Target, a DUF3227 domain-containing protein from a Candidatus Bathyarchaeota archaeon: MINAVEKGEGWNAFFVEVVDETLKQILKEDGAKVIYEFLENHSCLKLEEISDKPEVFSASLEMLMASAARVIEQMILKKLYSELGLKFEEKKGCGFPDYIKELRKSAVDKE

Starting design, a 77-residue minibinder: MPPVTEEVIERLAENVIERLRAMRRGGPDEEEAAAVEIAVTIFINLVFLSMRNGRRNSRRTRRRLARLLRRVLRAAR

Modelled complex:
């Protein structure tokens, strides 16, 4: 875990690293670039901002890849929870932004 | 400004086609098949979004995108 939680910059770097690893695992380098170009050009969302706006990130993925967005989001969540030593459990009515907010809160509370 | 350039769409298509062909030759790998299915979905959505911008697309661009789509779909059969 990178020096997360202070000022939020460590959290964003950690989140971005997990997202980047997940996207490259599934789509390889060229595919990940497609996602980043879409986020920046369509949603005006820079990579360094995605952890602050998880709802925009999630909505953008859904626009780009429809139901496949959920698969990628679940892979990201499982890796985030695992890297923090937590167990990912799906909850009714929770979406990607809700889990990201929970993770950020949990990381702060444990420290 | 278009969300993704034609050049990037073409590179994604070529990547997807090669991965589909490799799976046919080497047999199914469940993890790779799932990843490629996601990549195919992304590619199709990108072509759809690009073609909806008809005012900004030339006839040549639309024909090029249609050819890429057919190539991907043939490789996926």
């Amino acid at each position: 875990m990178i020096n997360a939680v202070e000022k939020g910059e460590g959290w964003n770097a950690f989140f971005v690293e997990v997202v980047d690893e997940t996207l490259k695992q599934i789509l390889k380098e060229d595919g990940a670039k497609v996602i980043y170009e879409f986020l920046e050009n369509h949603s005006c969302l820079k990579l360094e901002e995605i952890s602050d706006k998880p709802e925009v990130f999630s909505a953008s993925l859904e626009m780009l890849m429809a139901s496949a967005a959920r698969v990628i989001e679940q892979m990201i969540l499982k890796k985030l929870y695992s890297e923090l030593g937590l167990k990912f459990e799906e909850k009714k009515g929770c979406g990607f932004p809700d889990y990201i907010k929970e993770l950020r809160k949990s990381a702060v509370d444990k420290e | 400004m278009p969300p993704v350039t034609e050049e990037v769409i073409e590179r994604l298509a070529e990547n997807v086609i090669e991965r589909l062909r490799a799976m046919r030759r080497g047999g199914p790998d469940e993890e790779e098949a799932a990843a490629v299915e996601i990549a195919v979905t992304i590619f199709i959505n990108l072509v759809f979004l690009s073609m909806r911008n008809g005012r900004r697309n030339s006839r040549r661009t639309r024909r090029r995108l249609a050819r890429l789509l057919r190539r991907v779909l043939r490789a996926a059969r």

The site was a mostly helical surface. The target's Ile26, Leu27, Val34, Phe38, Leu64 and Met65 supplied its hydrophobic character, with the charged Lys28, Asp30, Lys33 and Glu37 alongside. All structures and binding effects described here came from computer modelling, and none was measured.

The binder used an N-terminal loop and two helices. In the loop, Pro3 and Val4 lay against target Phe38, and the Pro3 backbone hydrogen-bonded to target Asn41. In helix 1, Val8 and Leu12 covered target Val34, while Arg19 hydrogen-bonded to the backbone of target Ile26. In helix 2, Ala35 and Ile38 met target Ile26, and Thr41, Ile42, Asn45 and Leu46 gathered around target Leu64 and Met65. Each candidate was made from the best design so far, called the baseline, and compared with it. Mutations always refer to the binder.

The first candidate, Arg11Phe/Ala35Leu/Ile42Trp, was predicted to be deleterious. In the baseline, Arg11 had only grazed target Asp30, Ala35 had rested on target Ile26, and Ile42 had sat among target Leu27, Leu64 and Met65. The mutant could not be placed on the target reliably, so there were no new contacts to read. Tryptophan may have been too bulky for the spot at 42, but any of the mutations could have been responsible.

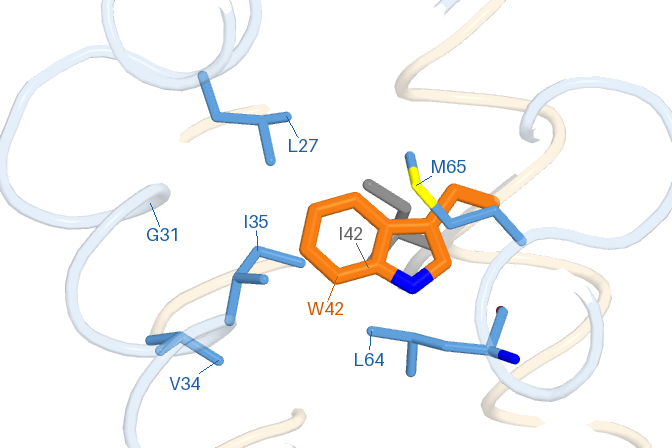
Ile42Trp near target Leu27, Val34, Leu64 and Met65, with the old side chain in gray, the new one in orange and target residues in blue. The close-ups each come from a single predicted structure, whose polar contacts are dashed; the text counts only contacts that most of the models share.

Pro3Arg/Val4Pro/Arg19Asn also came out as deleterious in the prediction. It replaced both loop residues that had covered target Phe38 and shortened the helix 1 side chain that had reached the backbone of target Ile26. Again, no trustworthy bound arrangement emerged. Disturbing separate anchor points at once was a plausible cause, and the starting design remained the baseline.

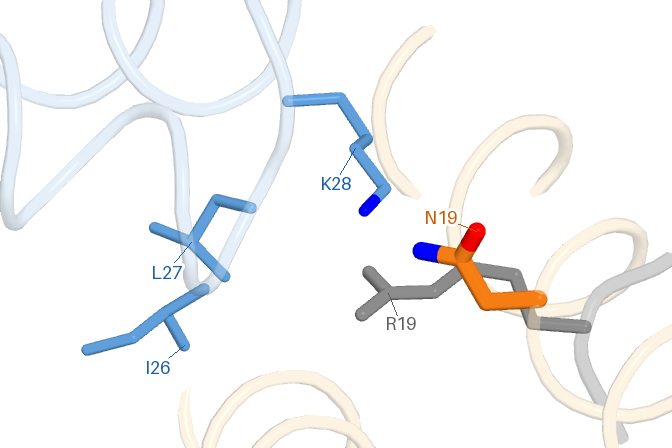
Arg19Asn beside target Ile26, Leu27 and Lys28.

Ala35Gly, in helix 2, was predicted to be strongly beneficial and became the baseline. The alanine methyl had pressed against target Ile26, whereas glycine only brushed that residue and its neighbor Leu27. Binder Ile38 left target Ile26, Val71 and Ile72, while at the other end binder Thr5 gained hydrogen bonds to target Glu37 and binder Val8 reached target Lys33. Glycine usually costs helix stability and adds little surface, so the gain probably came from the binder settling differently on the site.

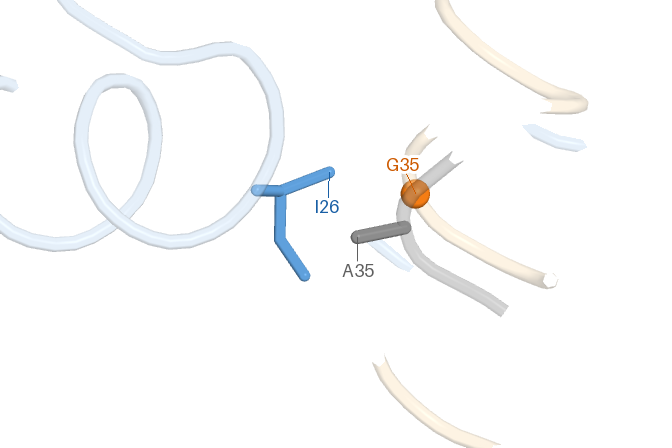
Ala35Gly next to target Ile26.

On that background, Asn15Gln in helix 1 was predicted to be beneficial, and it too was kept. Asparagine had made only glancing contact with target Leu27, Lys28 and Asp30. Glutamine, one methylene longer, hydrogen-bonded to the backbone of target Leu27 and lay along target Lys28. The amide chemistry was unchanged, which made extra reach the likely explanation.

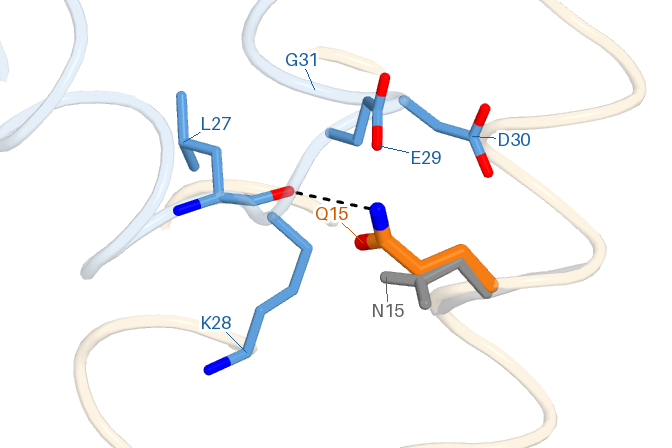
Asn15Gln along the target stretch from Leu27 to Gly31.

For Arg19Met, the predicted effect was strongly deleterious. Arginine had hydrogen-bonded to the backbone of target Ile26 and leaned on target Lys28 despite their shared positive charge. Methionine, whose side chain cannot donate a hydrogen bond, hardly engaged either. New contacts from binder Gln15 to target Asp30 and from binder Glu31 to target Gln25 did not compensate. The arginine's bond and packing seemed to be worth more than relief from charge repulsion.

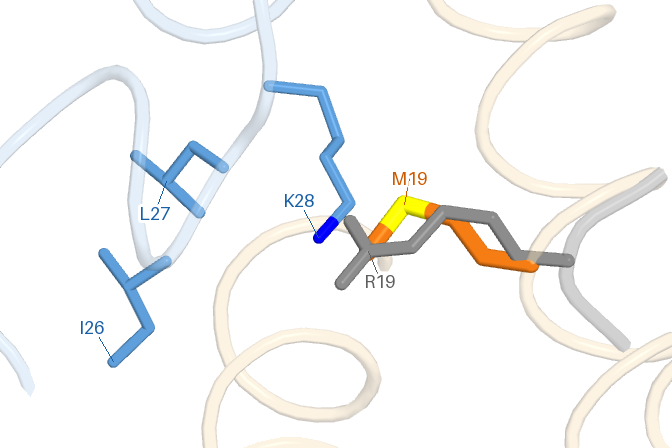
Arg19Met with target Ile26, Leu27 and Lys28.

Glu31Asp, in helix 2, was predicted to be neutral and was not adopted. Glutamate had hydrogen-bonded to target Gln25, while the shorter aspartate made no consistent contact. That bond apparently contributed little, as is common when water can satisfy the same polar groups.

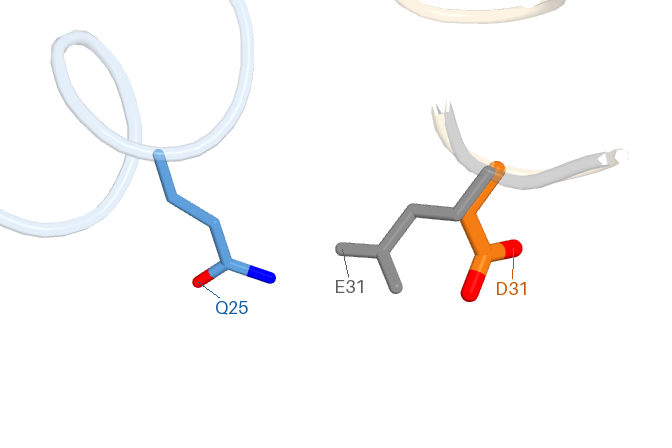
Glu31Asp near target Gln25.

Next came Ala39Leu, also in helix 2, with a deleterious prediction. Leucine turned alanine's faint contact with target Leu27 into proper packing, but binder Gln15 lost its hydrogen bond to that residue's backbone. Binder Val4 also came off target Val34, and binder Val8 off target Lys33. The added bulk may have nudged the loop and helix 1 out of position, costing more than the local contact was worth.

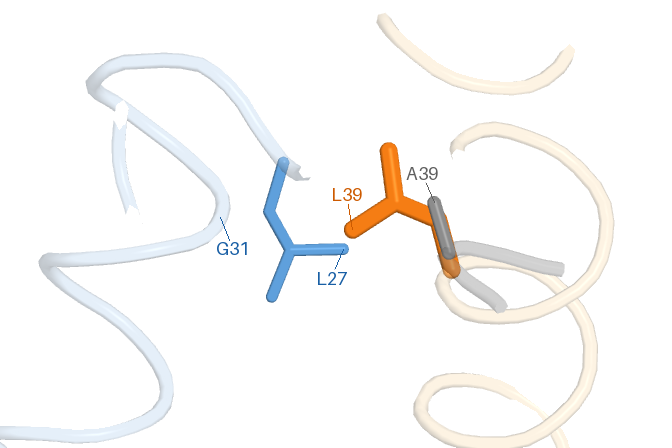
Ala39Leu facing target Leu27 and Gly31.

Arg11Met was predicted to be strongly deleterious. In this baseline, Arg11 of helix 1 formed a salt bridge with target Asp30, although it also sat near the positive target Lys33. Methionine still touched the aspartate but could not pair with its charge. Binder Val4 and Leu46 both lost contact with target Val34, as did binder Val8 with target Lys33, suggesting that the bridge helped hold this particular baseline in place.

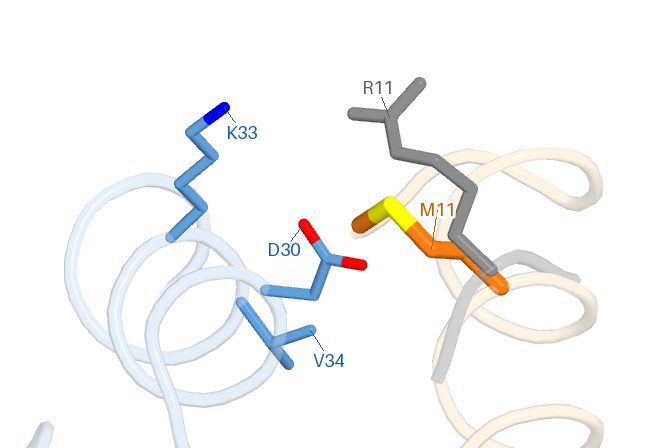
Arg11Met with target Asp30, Lys33 and Val34.

The prediction for Ile42Val was neutral, leaving the baseline unchanged. Isoleucine had contacted target Leu27, Leu64 and Met65, and valine, one carbon smaller, kept only Met65. Meanwhile, binder Val4, Ile38 and Leu49 picked up target Glu37, Ile26 and Phe38, respectively. Those gains may have offset the thinner packing in the hydrophobic center.

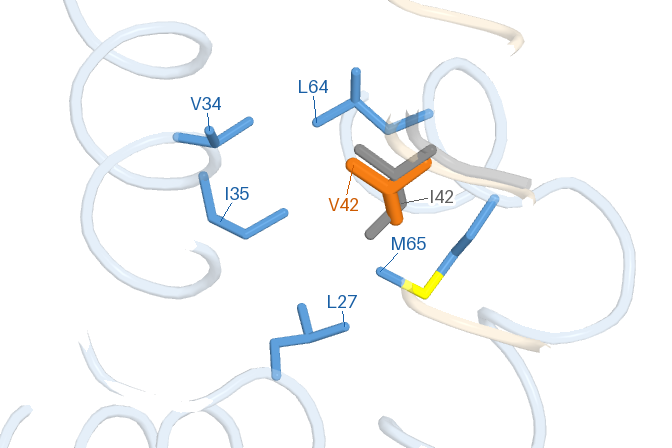
Ile42Val among target Leu27, Val34, Ile35, Leu64 and Met65.

Asn45Gln, a turn further along helix 2, was likewise predicted to be neutral. Asparagine had hydrogen-bonded to the backbone of target Leu64. Glutamine bonded to the backbone of target Met63 instead, while resting against the same leucine. This looked like an even exchange between neighboring backbone partners, and Asn45 stayed.

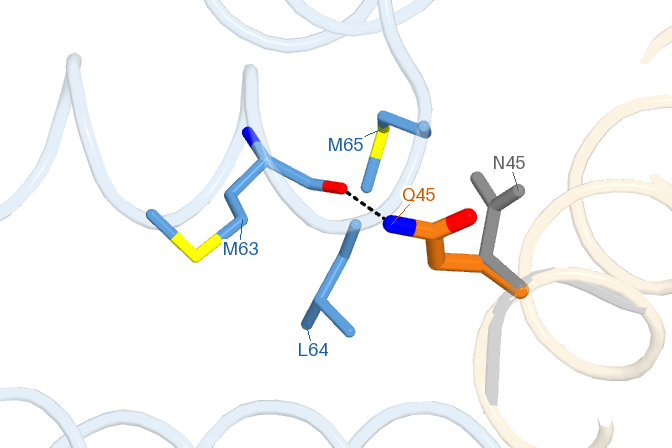
Asn45Gln beside target Met63, Leu64 and Met65.

Glu31Arg reversed a charge, and its predicted effect was neutral. The hydrogen bond to target Gln25 gave way to a marginal contact. Glutamate was retained, but with aspartate and arginine faring about as well, neither the bond nor the sign of the charge appeared to matter much here.

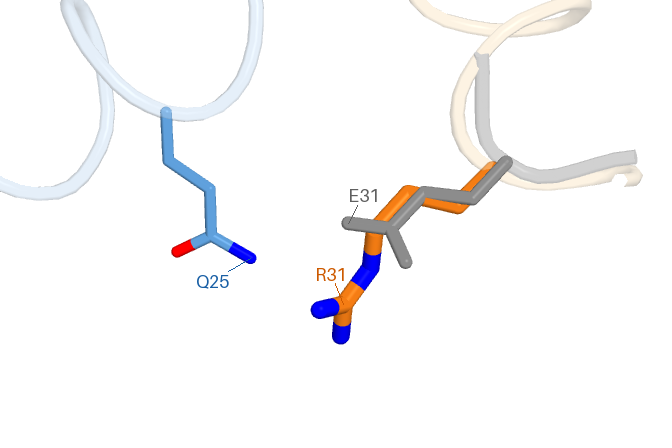
Glu31Arg near target Gln25.

Leu46Phe, in helix 2, was predicted to be strongly deleterious. Leucine had spanned target Val34 and Leu64, whereas phenylalanine kept only Leu64, and binder Ile38 gained a contact with target Val71. The rigid ring may have fitted poorly and shifted the helix, though these modest contact changes did not fully explain so large a penalty.

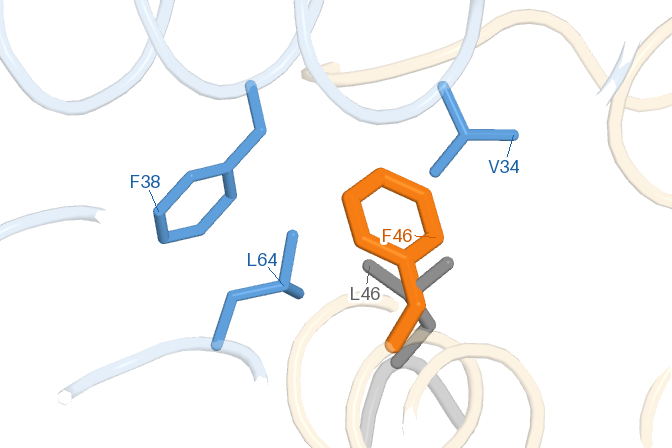
Leu46Phe with target Val34, Phe38 and Leu64.

The combination Thr5Ser/Val8Arg/Leu46Ala was predicted to be beneficial, and all three mutations joined Gly35 and Gln15 in the baseline. Ser5 preserved threonine's backbone and side-chain hydrogen bonds to target Glu37. Arg8 kept valine's packing against target Lys33, Val34 and Glu37 and added a salt bridge to the glutamate, although its charge lay near the lysine. Ala46 gave up target Leu64 and only skimmed target Val34, which binder Ile42 now reached. Binder Gln15 moved its hydrogen bond from the backbone of target Leu27 to target Asp30. The new salt bridge was an attractive explanation, but no mutation was tested alone, so the credit belonged to the set.

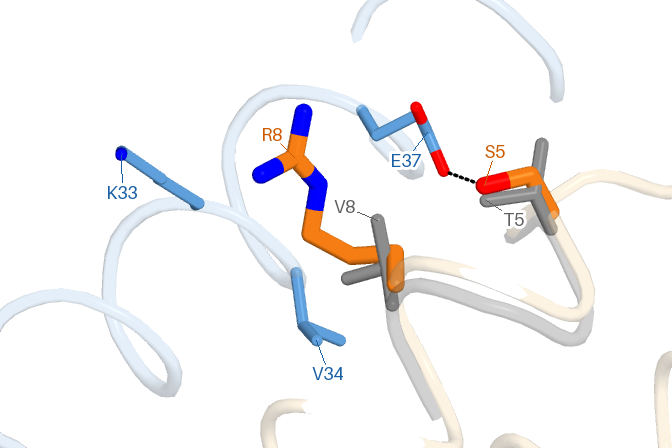
Val8Arg and Thr5Ser opposite target Lys33, Val34 and Glu37.

Leu12Asn/Ile38Val/Ile42Val gave a strongly deleterious prediction. Leu12 had covered target Val34, and the polar asparagine found no lasting partner. Position 38 kept target Ala68 but traded target Leu27 and Met65 for Ile26 and Ile72. Position 42 held on to target Leu27 and Met65 while losing Val34, Ile35 and Leu64, and binder Gln15 slipped off target Lys28. Since Ile42Val alone had been neutral on the previous baseline, the other mutations or the combined loss of hydrophobic surface were the likelier cause.

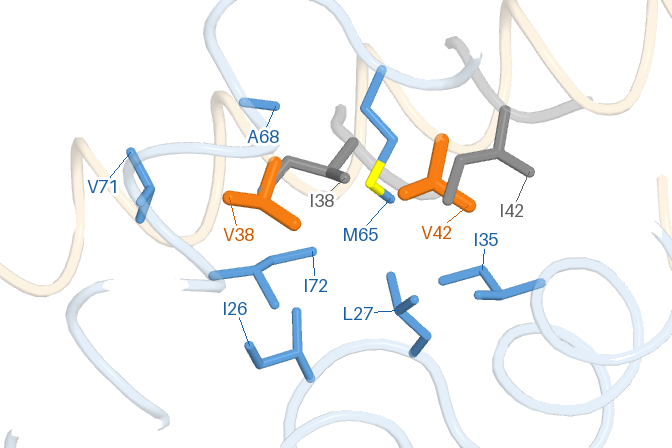
Ile42Val and Ile38Val with target Ile26, Leu27, Met65, Ala68 and Ile72.

Ser5Ala/Arg8Gln/Gly35Trp was predicted to be neutral and was not carried forward. Ala5 kept only the backbone hydrogen bond to target Glu37. Gln8 lost the salt bridge but retained the packing and hydrogen-bonded to target Asp30, while binder Gln15 switched back to the backbone of target Leu27. Trp35 lay against target Gln25 and Ile26, where glycine had offered almost nothing. Gains and losses may have cancelled. At least in this combination, position 35 accepted a large residue, so the earlier glycine result did not simply mean that smaller was better.

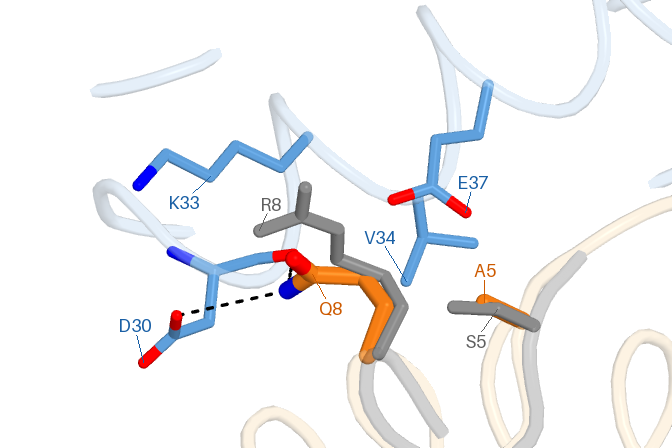
Arg8Gln and Ser5Ala with target Asp30, Lys33, Val34 and Glu37.

With Leu49Val, in helix 2, the prediction was deleterious. Leucine had rested on the ring of target Phe38, which valine scarcely reached. Binder Gln15 also exchanged its bond to target Asp30 for one to the backbone of target Leu27. Poorer coverage of the aromatic ring was the simplest reading, perhaps compounded by valine's lower helix propensity.

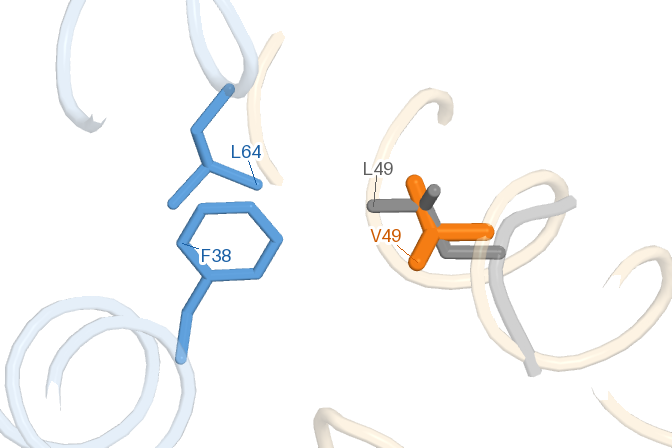
Leu49Val near target Phe38 and Leu64.

Arg11Ala was predicted to be neutral, so arginine stayed. By now Arg11 had no salt bridge and only a slight contact with target Asp30. Alanine sat against that aspartate, and binder Gln15 again moved its bond to the backbone of target Leu27. The contrast with Arg11Met probably reflected the changed background: the earlier mutation had removed a working charge pair, while this one had none to remove.

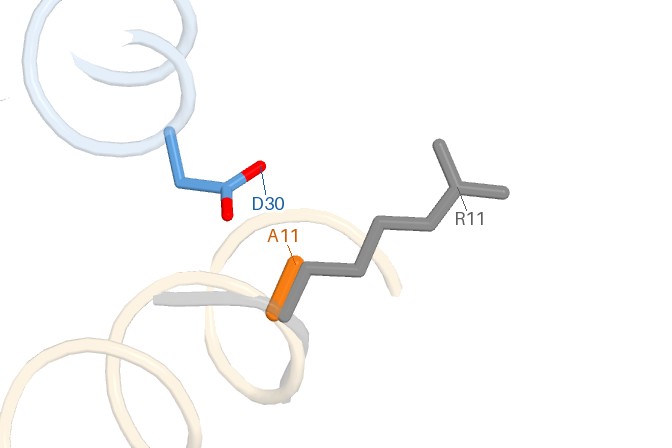
Arg11Ala next to target Asp30.

Gln15Met also drew a neutral prediction and was set aside. Glutamine had lain against target Lys28 and Asp30 and hydrogen-bonded to the latter, while methionine kept just the lysine contact. That suggested that the value of a longer residue at 15 lay more in reaching target Lys28 than in any particular hydrogen bond.

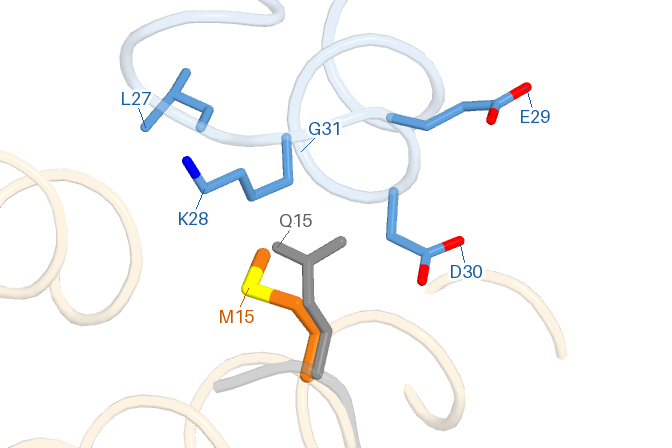
Gln15Met alongside target Leu27, Lys28 and Asp30.

Gln15Glu was predicted to be neutral as well, and glutamine remained. Glutamate kept the packing against target Lys28 and Asp30 and hydrogen-bonded to the backbone of target Asp30 and Gly31. Elsewhere, binder Pro3 gained contact with target His42. Placing a negative charge near the aspartate may have cancelled any gain, and the result again fitted a position that cared mainly about length.

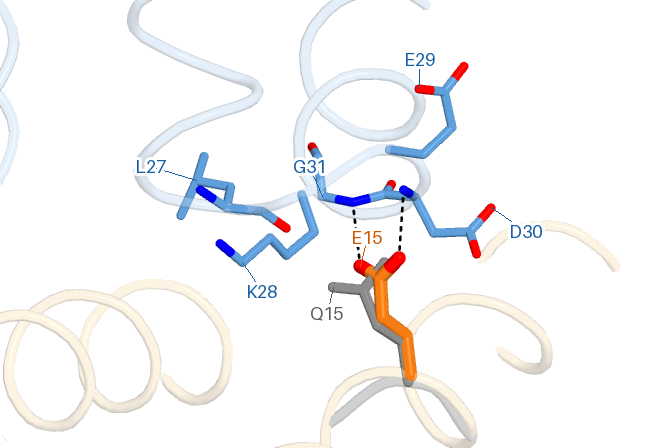
Gln15Glu alongside target Lys28, Asp30 and Gly31.

The best design overall carried Thr5Ser/Val8Arg/Asn15Gln/Ala35Gly/Leu46Ala. It had a confidently modelled interface, and together its mutations were predicted to be strongly beneficial relative to the start.

Final sequence: MPPVSEERIERLAEQVIERLRAMRRGGPDEEEAAGVEIAVTIFINAVFLSMRNGRRNSRRTRRRLARLLRRVLRAAR

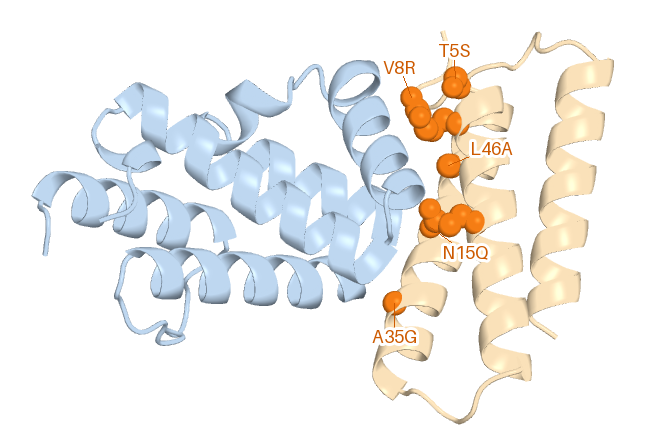
The whole final complex, with the target in pale blue, the binder in pale orange and the side chains that differ from the start as orange spheres.

Taken together, the predictions favored a binder that covered this target's hydrophobic surface with medium-sized aliphatic side chains. That meant isoleucines at 38 and 42 over target Leu27 and Met65, Leu12 on target Val34, and Leu49 joining Pro3 and Val4 on target Phe38. Of these, only Leu49 was shown to matter by a single mutation, and valine was tolerated at 42 when introduced alone. Glycine at 35 gave the largest predicted gain, apparently by letting the binder reseat, although tryptophan was accepted there in one combination.

Among the polar positions, the predictions favored arginine at 19 for the backbone of target Ile26, and a side chain longer than asparagine at 15 to reach target Lys28. Ser5 and Arg8, both facing target Glu37, were favored as a set with Ala46. Either amide served at 45, position 31 was permissive, and Arg11 seemed to matter only while it paired with target Asp30. The changes to avoid were extra bulk at 39 or 46, a shorter side chain at 49, loss of the hydrogen-bond donor at 19, and trimming the hydrophobic residues at 12, 38 and 42 together.